# Nanobody design against a helical face of a GntR family regulator

The site on this target, a DNA-binding GntR family transcriptional regulator from Alphaproteobacteria, posed a problem of mixed chemistry. Small and large nonpolar side chains shared a mostly helical surface with both acidic and basic groups, so a binder had to cover the former while accommodating charges of either sign.

Target sequence: MEKLTPIDVSTLQERVYFRLREAISQGDFAPGATLTIRTLAASLGTSAMPVREALKRLVAEKVLEQRSNRSVAVPQFTMPSFRELIRIRMTIESLATRWAARRADPALLDHLRQLNALMAEAIDRGESEKVLDANRRFHFAIYAAADMPQLLEIIKGLWLRTGPYLGAAYRMIPGAQWHFLNGTRVHARIIEAMSAGNADRAANGIAMDIWFTARRFRPTMERLSGAMRDGEAENALDFAQLYSGLRLAPALSLPAGAK

Starting nanobody (VHH) sequence: QVQLVESGGGLVQAGGSLRLSCAASGSTFGKIFKGWYRQAPGKQRELVATINTRGDTDYADSVKGRFTISRDNAKNTVYLQMNSLKPEDTAVYYCRHIVFLDYRREDYWGQGTQVTVSS

The two are predicted to dock like this:
């Protein structure tokens, strides 16, 4: 009987895939940006084939869209599609948080406090990439603690698809640091809820964090998504419509733009 | 990969003291939650002491006031000073490190060191 030989999981194709995936999730490419195989291969210092294969995978995952045989694009969502993604995120990330809260232990809570402190420090220093990274790590420390690996993979995919919007919006909005500073307060309340064993309050806090980000960045996301009809834009991010079945207090509203 | 090696166990008379050490390879400072656990024969492994990333300590009620957890980050070592030992402290003592990564956490356990407290 013949056995399959082990495959080297650190193949060049896989390394290219993960490098691109990380860059997309961090918002290094704006919505609508065209990525060519030739340009990416040059930037990564590699040949075209591993780039082509990595891009095929990202297109199959719907993170990128095929444009030609040699190029892909970062999707530009319509506001209805973006609204749908936000509703999905609020719902399933709240689910993960509810389960994580039931499994929370002192080690997780300490780690979350450290990540939130790193985020606050990055805000104070104006280090936007570190702010976005600390925020992502905070969220995923919670979602990983739910111990639901299939749910975690779905959530990773949603963050890949919405990452370009968050990254671009953060760089385009004056005073974005005030949004994330208030975000650290929402994070602290989530930690407090988890520490108290209040899974519902923790889940509501995550949903509110996602909603505040979508609400705050809506005008920029409209520009990045292309045109929307009047009136529909005003109602597209209404919290009651985005998060049916979950109630969040208006008192968690963030201050209007920062200095 | 993190490897944990405990040392300092042994046989001691009731009322005596021991100091356990746990040396770690590959650990990174500031991201590791550390603890000592013990397992007596026929019993479940129980938490003894923890030290968090900020240096805050916590103890099981049964050892509070007698045991002290500490760390030396330069040596990647965590310690358990055990004073006023009692026969009920007889157990295999295990060190645990928890390392948080982007999408998972990794729990590492040492092989254990035997502590035997005789009457």

All structures and binding outcomes below came from computation, and none was measured. Residues are numbered sequentially along each chain, not by an antibody scheme.

In the starting model, the binder's Phe33 (CDR1) lay on the target's Pro106 and Ala107, while its Asn52, Thr53 and Arg54 (CDR2) gathered around the target's Asp110. CDR3 supplied the rest, from Ile98 on the target's Ala107 to Arg105 at the target's Asp105. Each mutant was compared with the best design up to that point, called the parent sequence.

## 1. G30A, F33Q, F100L and R104H

This mutant ranked far worse than the starting sequence and had no reliable docked pose. It replaced two aromatic binder residues, Phe33 and Phe100, the latter a CDR3 ring resting on the target's Ala107, Leu108 and His111. The binder's Gly30 and Arg104 had contributed little or no contact. Losing the rings was a plausible cause, but the substitutions could not be separated.

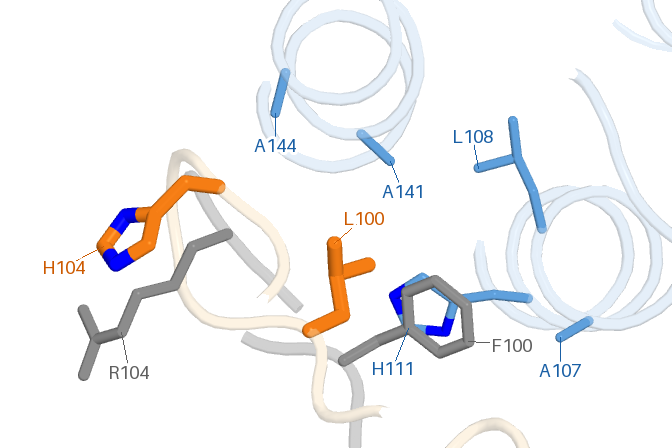
F100L and R104H near the target's Ala107, Leu108, His111 and Ala144, with old side chains gray, new ones orange and target residues blue. Dashes in these pictures mark polar contacts in a single prediction; the discussion ignores those that don't recur across predictions.

## 2. F100W

Predicted binding was reduced by F100W. The larger ring still met the target's Leu108 and His111 but left Ala107, and the binder's Tyr103 lost its hydrogen bond to the target's Arg136. The parent sequence was kept.

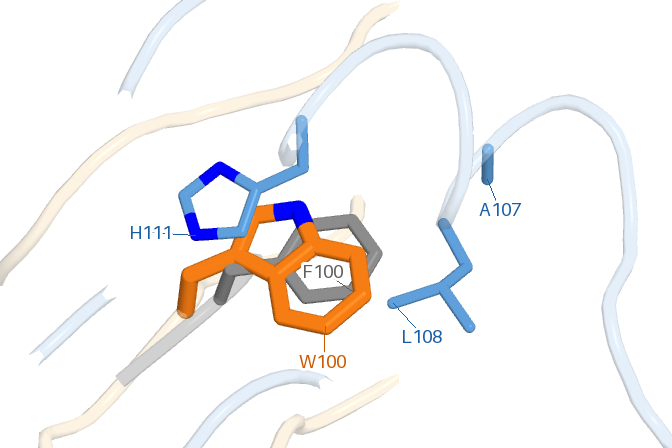
F100W beside the target's Ala107, Leu108 and His111.

## 3. N52D

With N52D in CDR2, the mutant ranked better and became the parent sequence. The binder's Asn52 had hydrogen-bonded to the target's Asp110. Aspartate stayed against that residue but gave up the bond and brought two negative charges together. This would ordinarily be a penalty, so the contacts did not explain the gain.

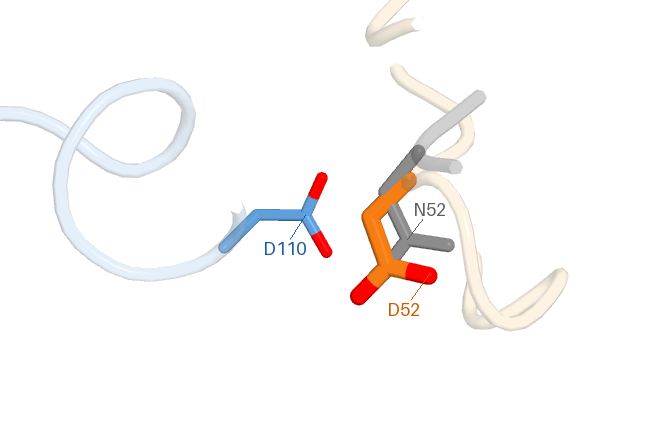
N52D next to the target's Asp110.

## 4. F33L

The F33L mutant was expected to be a much weaker binder and was dropped. In the parent sequence, the binder's Phe33 spanned the target's Pro106, Ala107 and Asp110, whereas leucine reached only Ala107. New packing between the binder's Lys31 and the target's His111 did not compensate. Hydrophobicity alone was apparently no substitute for a broad, flat ring.

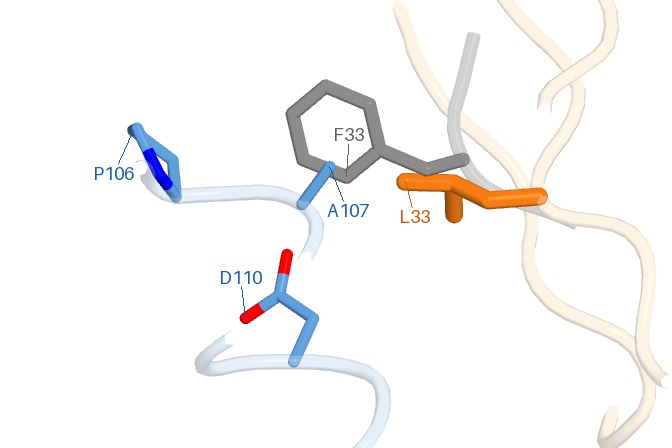
F33L with the target's Pro106, Ala107 and Asp110.

## 5. R105Q

R105Q sharply reduced predicted binding and was not retained. The binder's Arg105 had formed a salt bridge with Asp105, in a target loop, but neutral glutamine found no lasting contact. The binder's Arg96 took over the bridge, while its Thr53 came away from the target's Gln114. This suggested that the source of the positive charge mattered as well as its presence.

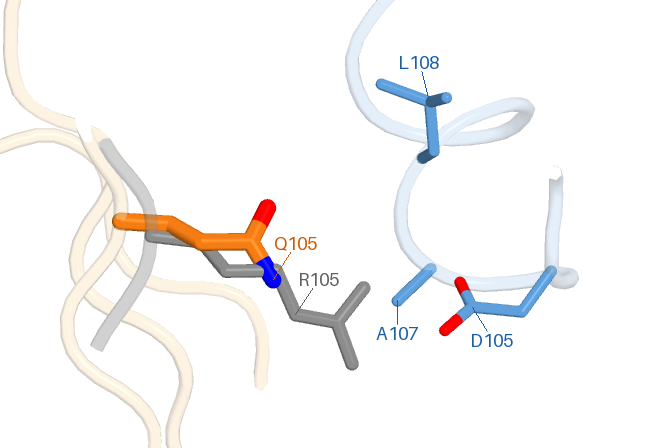
R105Q near the target's Asp105, Ala107 and Leu108.

## 6. D52S, T53P, F100D and R105G

Together these substitutions ranked far worse, leaving no dependable model of the complex. Proline removed the binder's backbone and side-chain hydrogen-bond donors at Thr53, which faced the target's Asp110. Aspartate put a charge where the binder's Phe100 had packed, and glycine deleted the arginine that paired with the target's Asp105. Any of these, or the neighboring D52S, could have contributed.

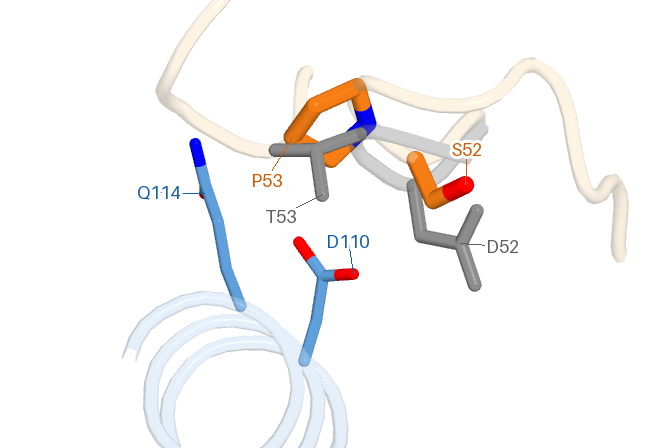
T53P and D52S by the target's Asp110 and Gln114, with the mutant laid onto the earlier design's pose.

## 7. F33T

Predicted binding fell steeply with F33T, so the parent sequence stood. Like leucine, the short, branched threonine touched the target's Ala107 but neither Pro106 nor Asp110, again pointing to a need for wide coverage.

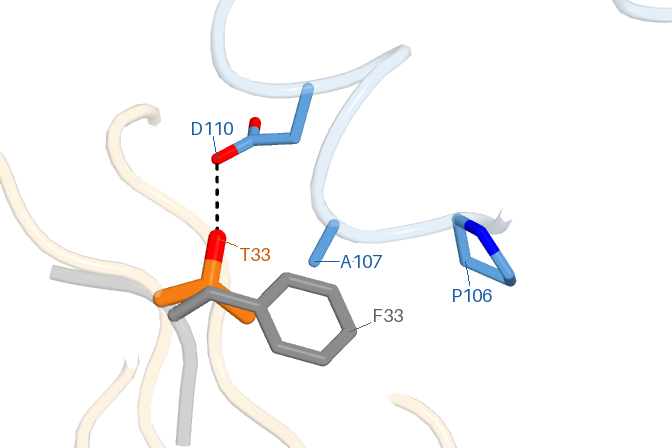
F33T with the target's Pro106, Ala107 and Asp110.

## 8. D102G

The D102G mutant ranked worse and was set aside. The binder's Asp102, in CDR3, had formed salt bridges with the target's Arg136 and Arg137, despite lying near the acidic Glu22. Glycine instead made a backbone hydrogen bond to the target's His111, and the binder's Tyr103 switched its hydrogen bond from Arg136 to Lys156. The lost charge pairing probably outweighed the new contacts.

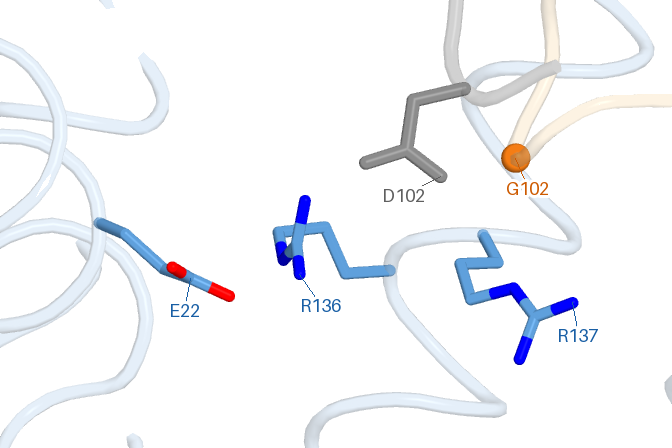
D102G near the target's Glu22, Arg136 and Arg137.

## 9. T53L

T53L gave an expected weaker binder and was not carried forward. The binder's Thr53 had hydrogen-bonded to the target's Asp110 through both backbone and side chain. Leucine, bulkier and lacking a hydroxyl, kept only the packing against the target's Gln114. The binder's Asp52 also left Asp110 and its Phe33 left Pro106, suggesting that threonine helped seat the neighboring residues.

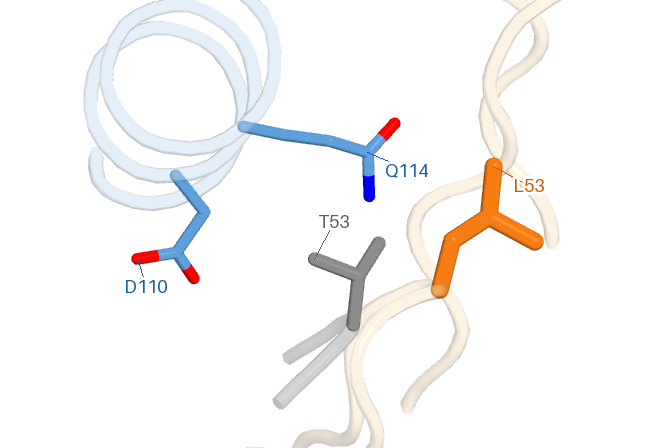
T53L beside the target's Asp110 and Gln114.

## 10. F33Y

F33Y ranked worse than the parent sequence, which was retained, though the drop was smaller than with leucine or threonine. Tyrosine preserved packing on the target's Pro106 and Ala107 but not on Asp110. The ring seemed to supply much of what this position needed, while the added hydroxyl may have disturbed its fit.

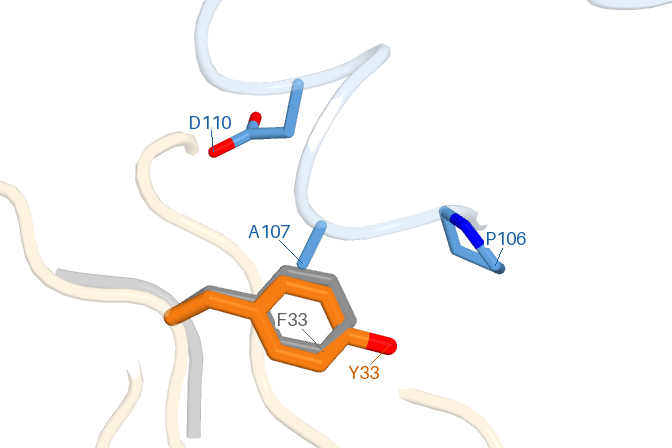
F33Y with the target's Pro106, Ala107 and Asp110.

## 11. F33V, I98V, D102Y and Y103D

Predicted binding was greatly reduced in this mutant, and it was discarded. On the binder, Val33 missed the target's Pro106, while Val98 still touched Ala107. Tyr102 lay against the target's Arg136, Arg137 and Phe140 without the former salt bridges. Asp103 gained a salt bridge to the target's Lys156 but lost tyrosine's packing on Phe140 and its bond to Arg136. The damage could not be assigned to one substitution.

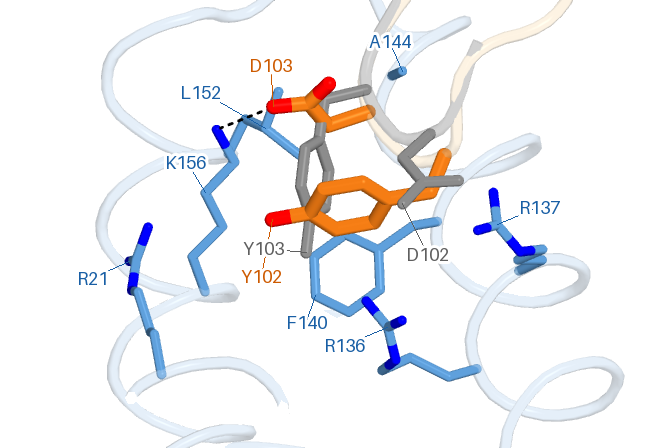
D102Y and Y103D among the target's Arg136, Arg137, Phe140 and Lys156.

## 12. F33I, R54K, F100W and D102G

This combination ranked far worse and produced no trustworthy pose, leaving the parent sequence unchanged. It removed both the binder's Phe33 ring and its Asp102 carboxylate, each of which had been costly to lose alone. It therefore said little about R54K or F100W.

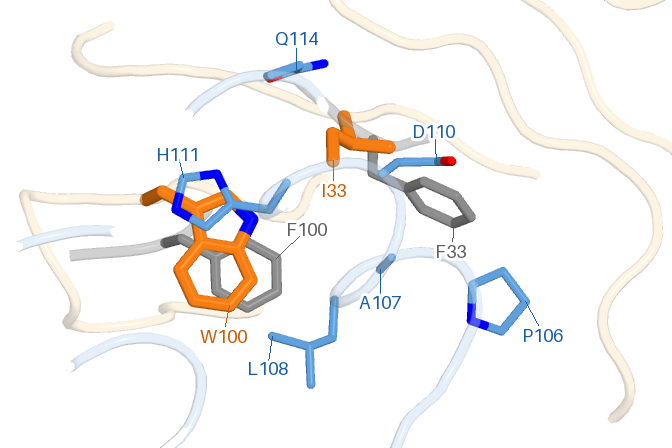
F33I and F100W near the target's Pro106, Ala107, Leu108, Asp110 and His111.

## 13. F100W

Tried alone on the parent sequence containing Asp52, F100W improved predicted binding and was adopted. As in mutant 2, tryptophan packed on the target's Leu108 and His111, and the binder's Tyr103 lost its bond to Arg136. This time Tyr103 gained a hydrogen bond to the target's Lys156, which may have helped, although the binder's Asp102 also approached the like-charged Asp133. The two F100W mutants differed only at position 52, so the value of tryptophan appeared to depend on context.

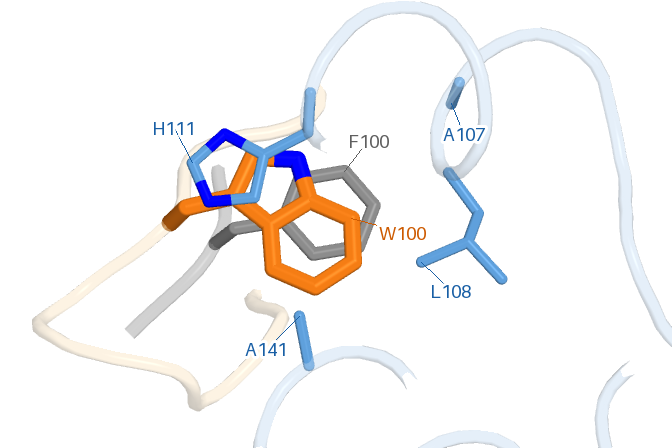
F100W beside the target's Ala107, Leu108, His111 and Ala141.

## 14. I32A, R54S, V99S and R104K

The mutant carrying these substitutions was expected to be a stronger binder and became the parent sequence. Binder positions 32 and 99 made no persistent target contact before or after. Arg54 had only grazed the target's Asp110 and Arg113, and serine brushed Asp110 alone. Arg104 had sat near the target's positive Lys156, whereas lysine stayed clear. The binder's Asp102 traded one acidic target neighbor, Asp133, for another, Glu22. Less repulsion between positive charges may have helped, but no substitution was isolated.

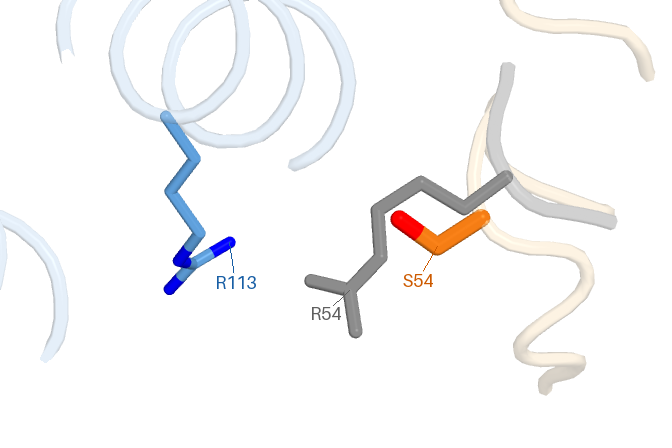
R54S near the target's Arg113.

## 15. S54F

Predicted binding was essentially unchanged by S54F, and serine was kept. Phenylalanine added packing against the target's Arg113 and Gln114, but covering these polar side chains apparently brought no net benefit.

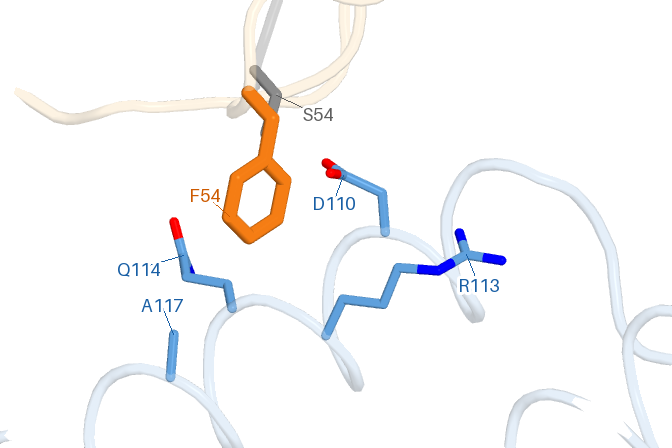
S54F with the target's Asp110, Arg113, Gln114 and Ala117.

## The final design and what the site favored

Mutant 14 was the best design overall, carrying I32A, N52D, R54S, V99S, F100W and R104K. It ranked far better than the starting sequence, and its interface was predicted with confidence.

Final sequence: QVQLVESGGGLVQAGGSLRLSCAASGSTFGKAFKGWYRQAPGKQRELVATIDTSGDTDYADSVKGRFTISRDNAKNTVYLQMNSLKPEDTAVYYCRHISWLDYKREDYWGQGTQVTVSS

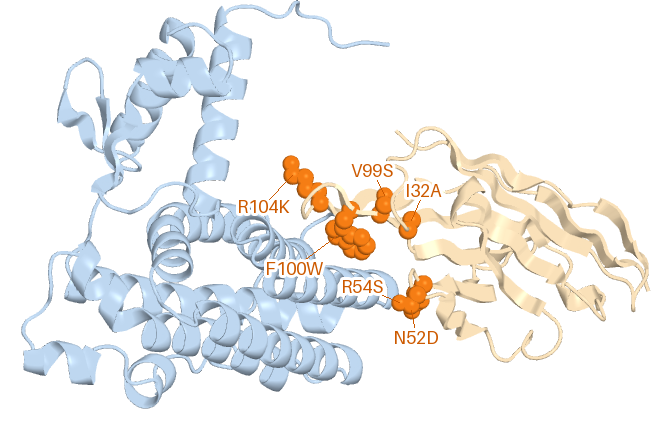
The final complex, with the target pale blue, the binder pale orange and side chains that differ from the start as orange spheres.

The predictions favored aromatic cover for the target's Pro106, Ala107, Leu108 and His111. Binder position 33 preferred phenylalanine to every replacement tried, while position 100 did best with tryptophan once Asp52 was present. The binder's Ile98 also packed on Ala107, and its Tyr103 on Phe140 and Lys156, though neither was varied alone.

Around this packing, the models favored the binder's Thr53 for hydrogen bonding to the target's Asp110 and Gln114, its Asp102 opposite Arg136 and Arg137, and its Arg105 opposite Asp105. Aspartate ranked above asparagine at binder position 52 for reasons the contacts left open, and added bulk at position 54 offered nothing. The changes to avoid, by these predictions, were removing the ring at 33, putting a bulky nonpolar residue at 53, and neutralizing 102 or 105.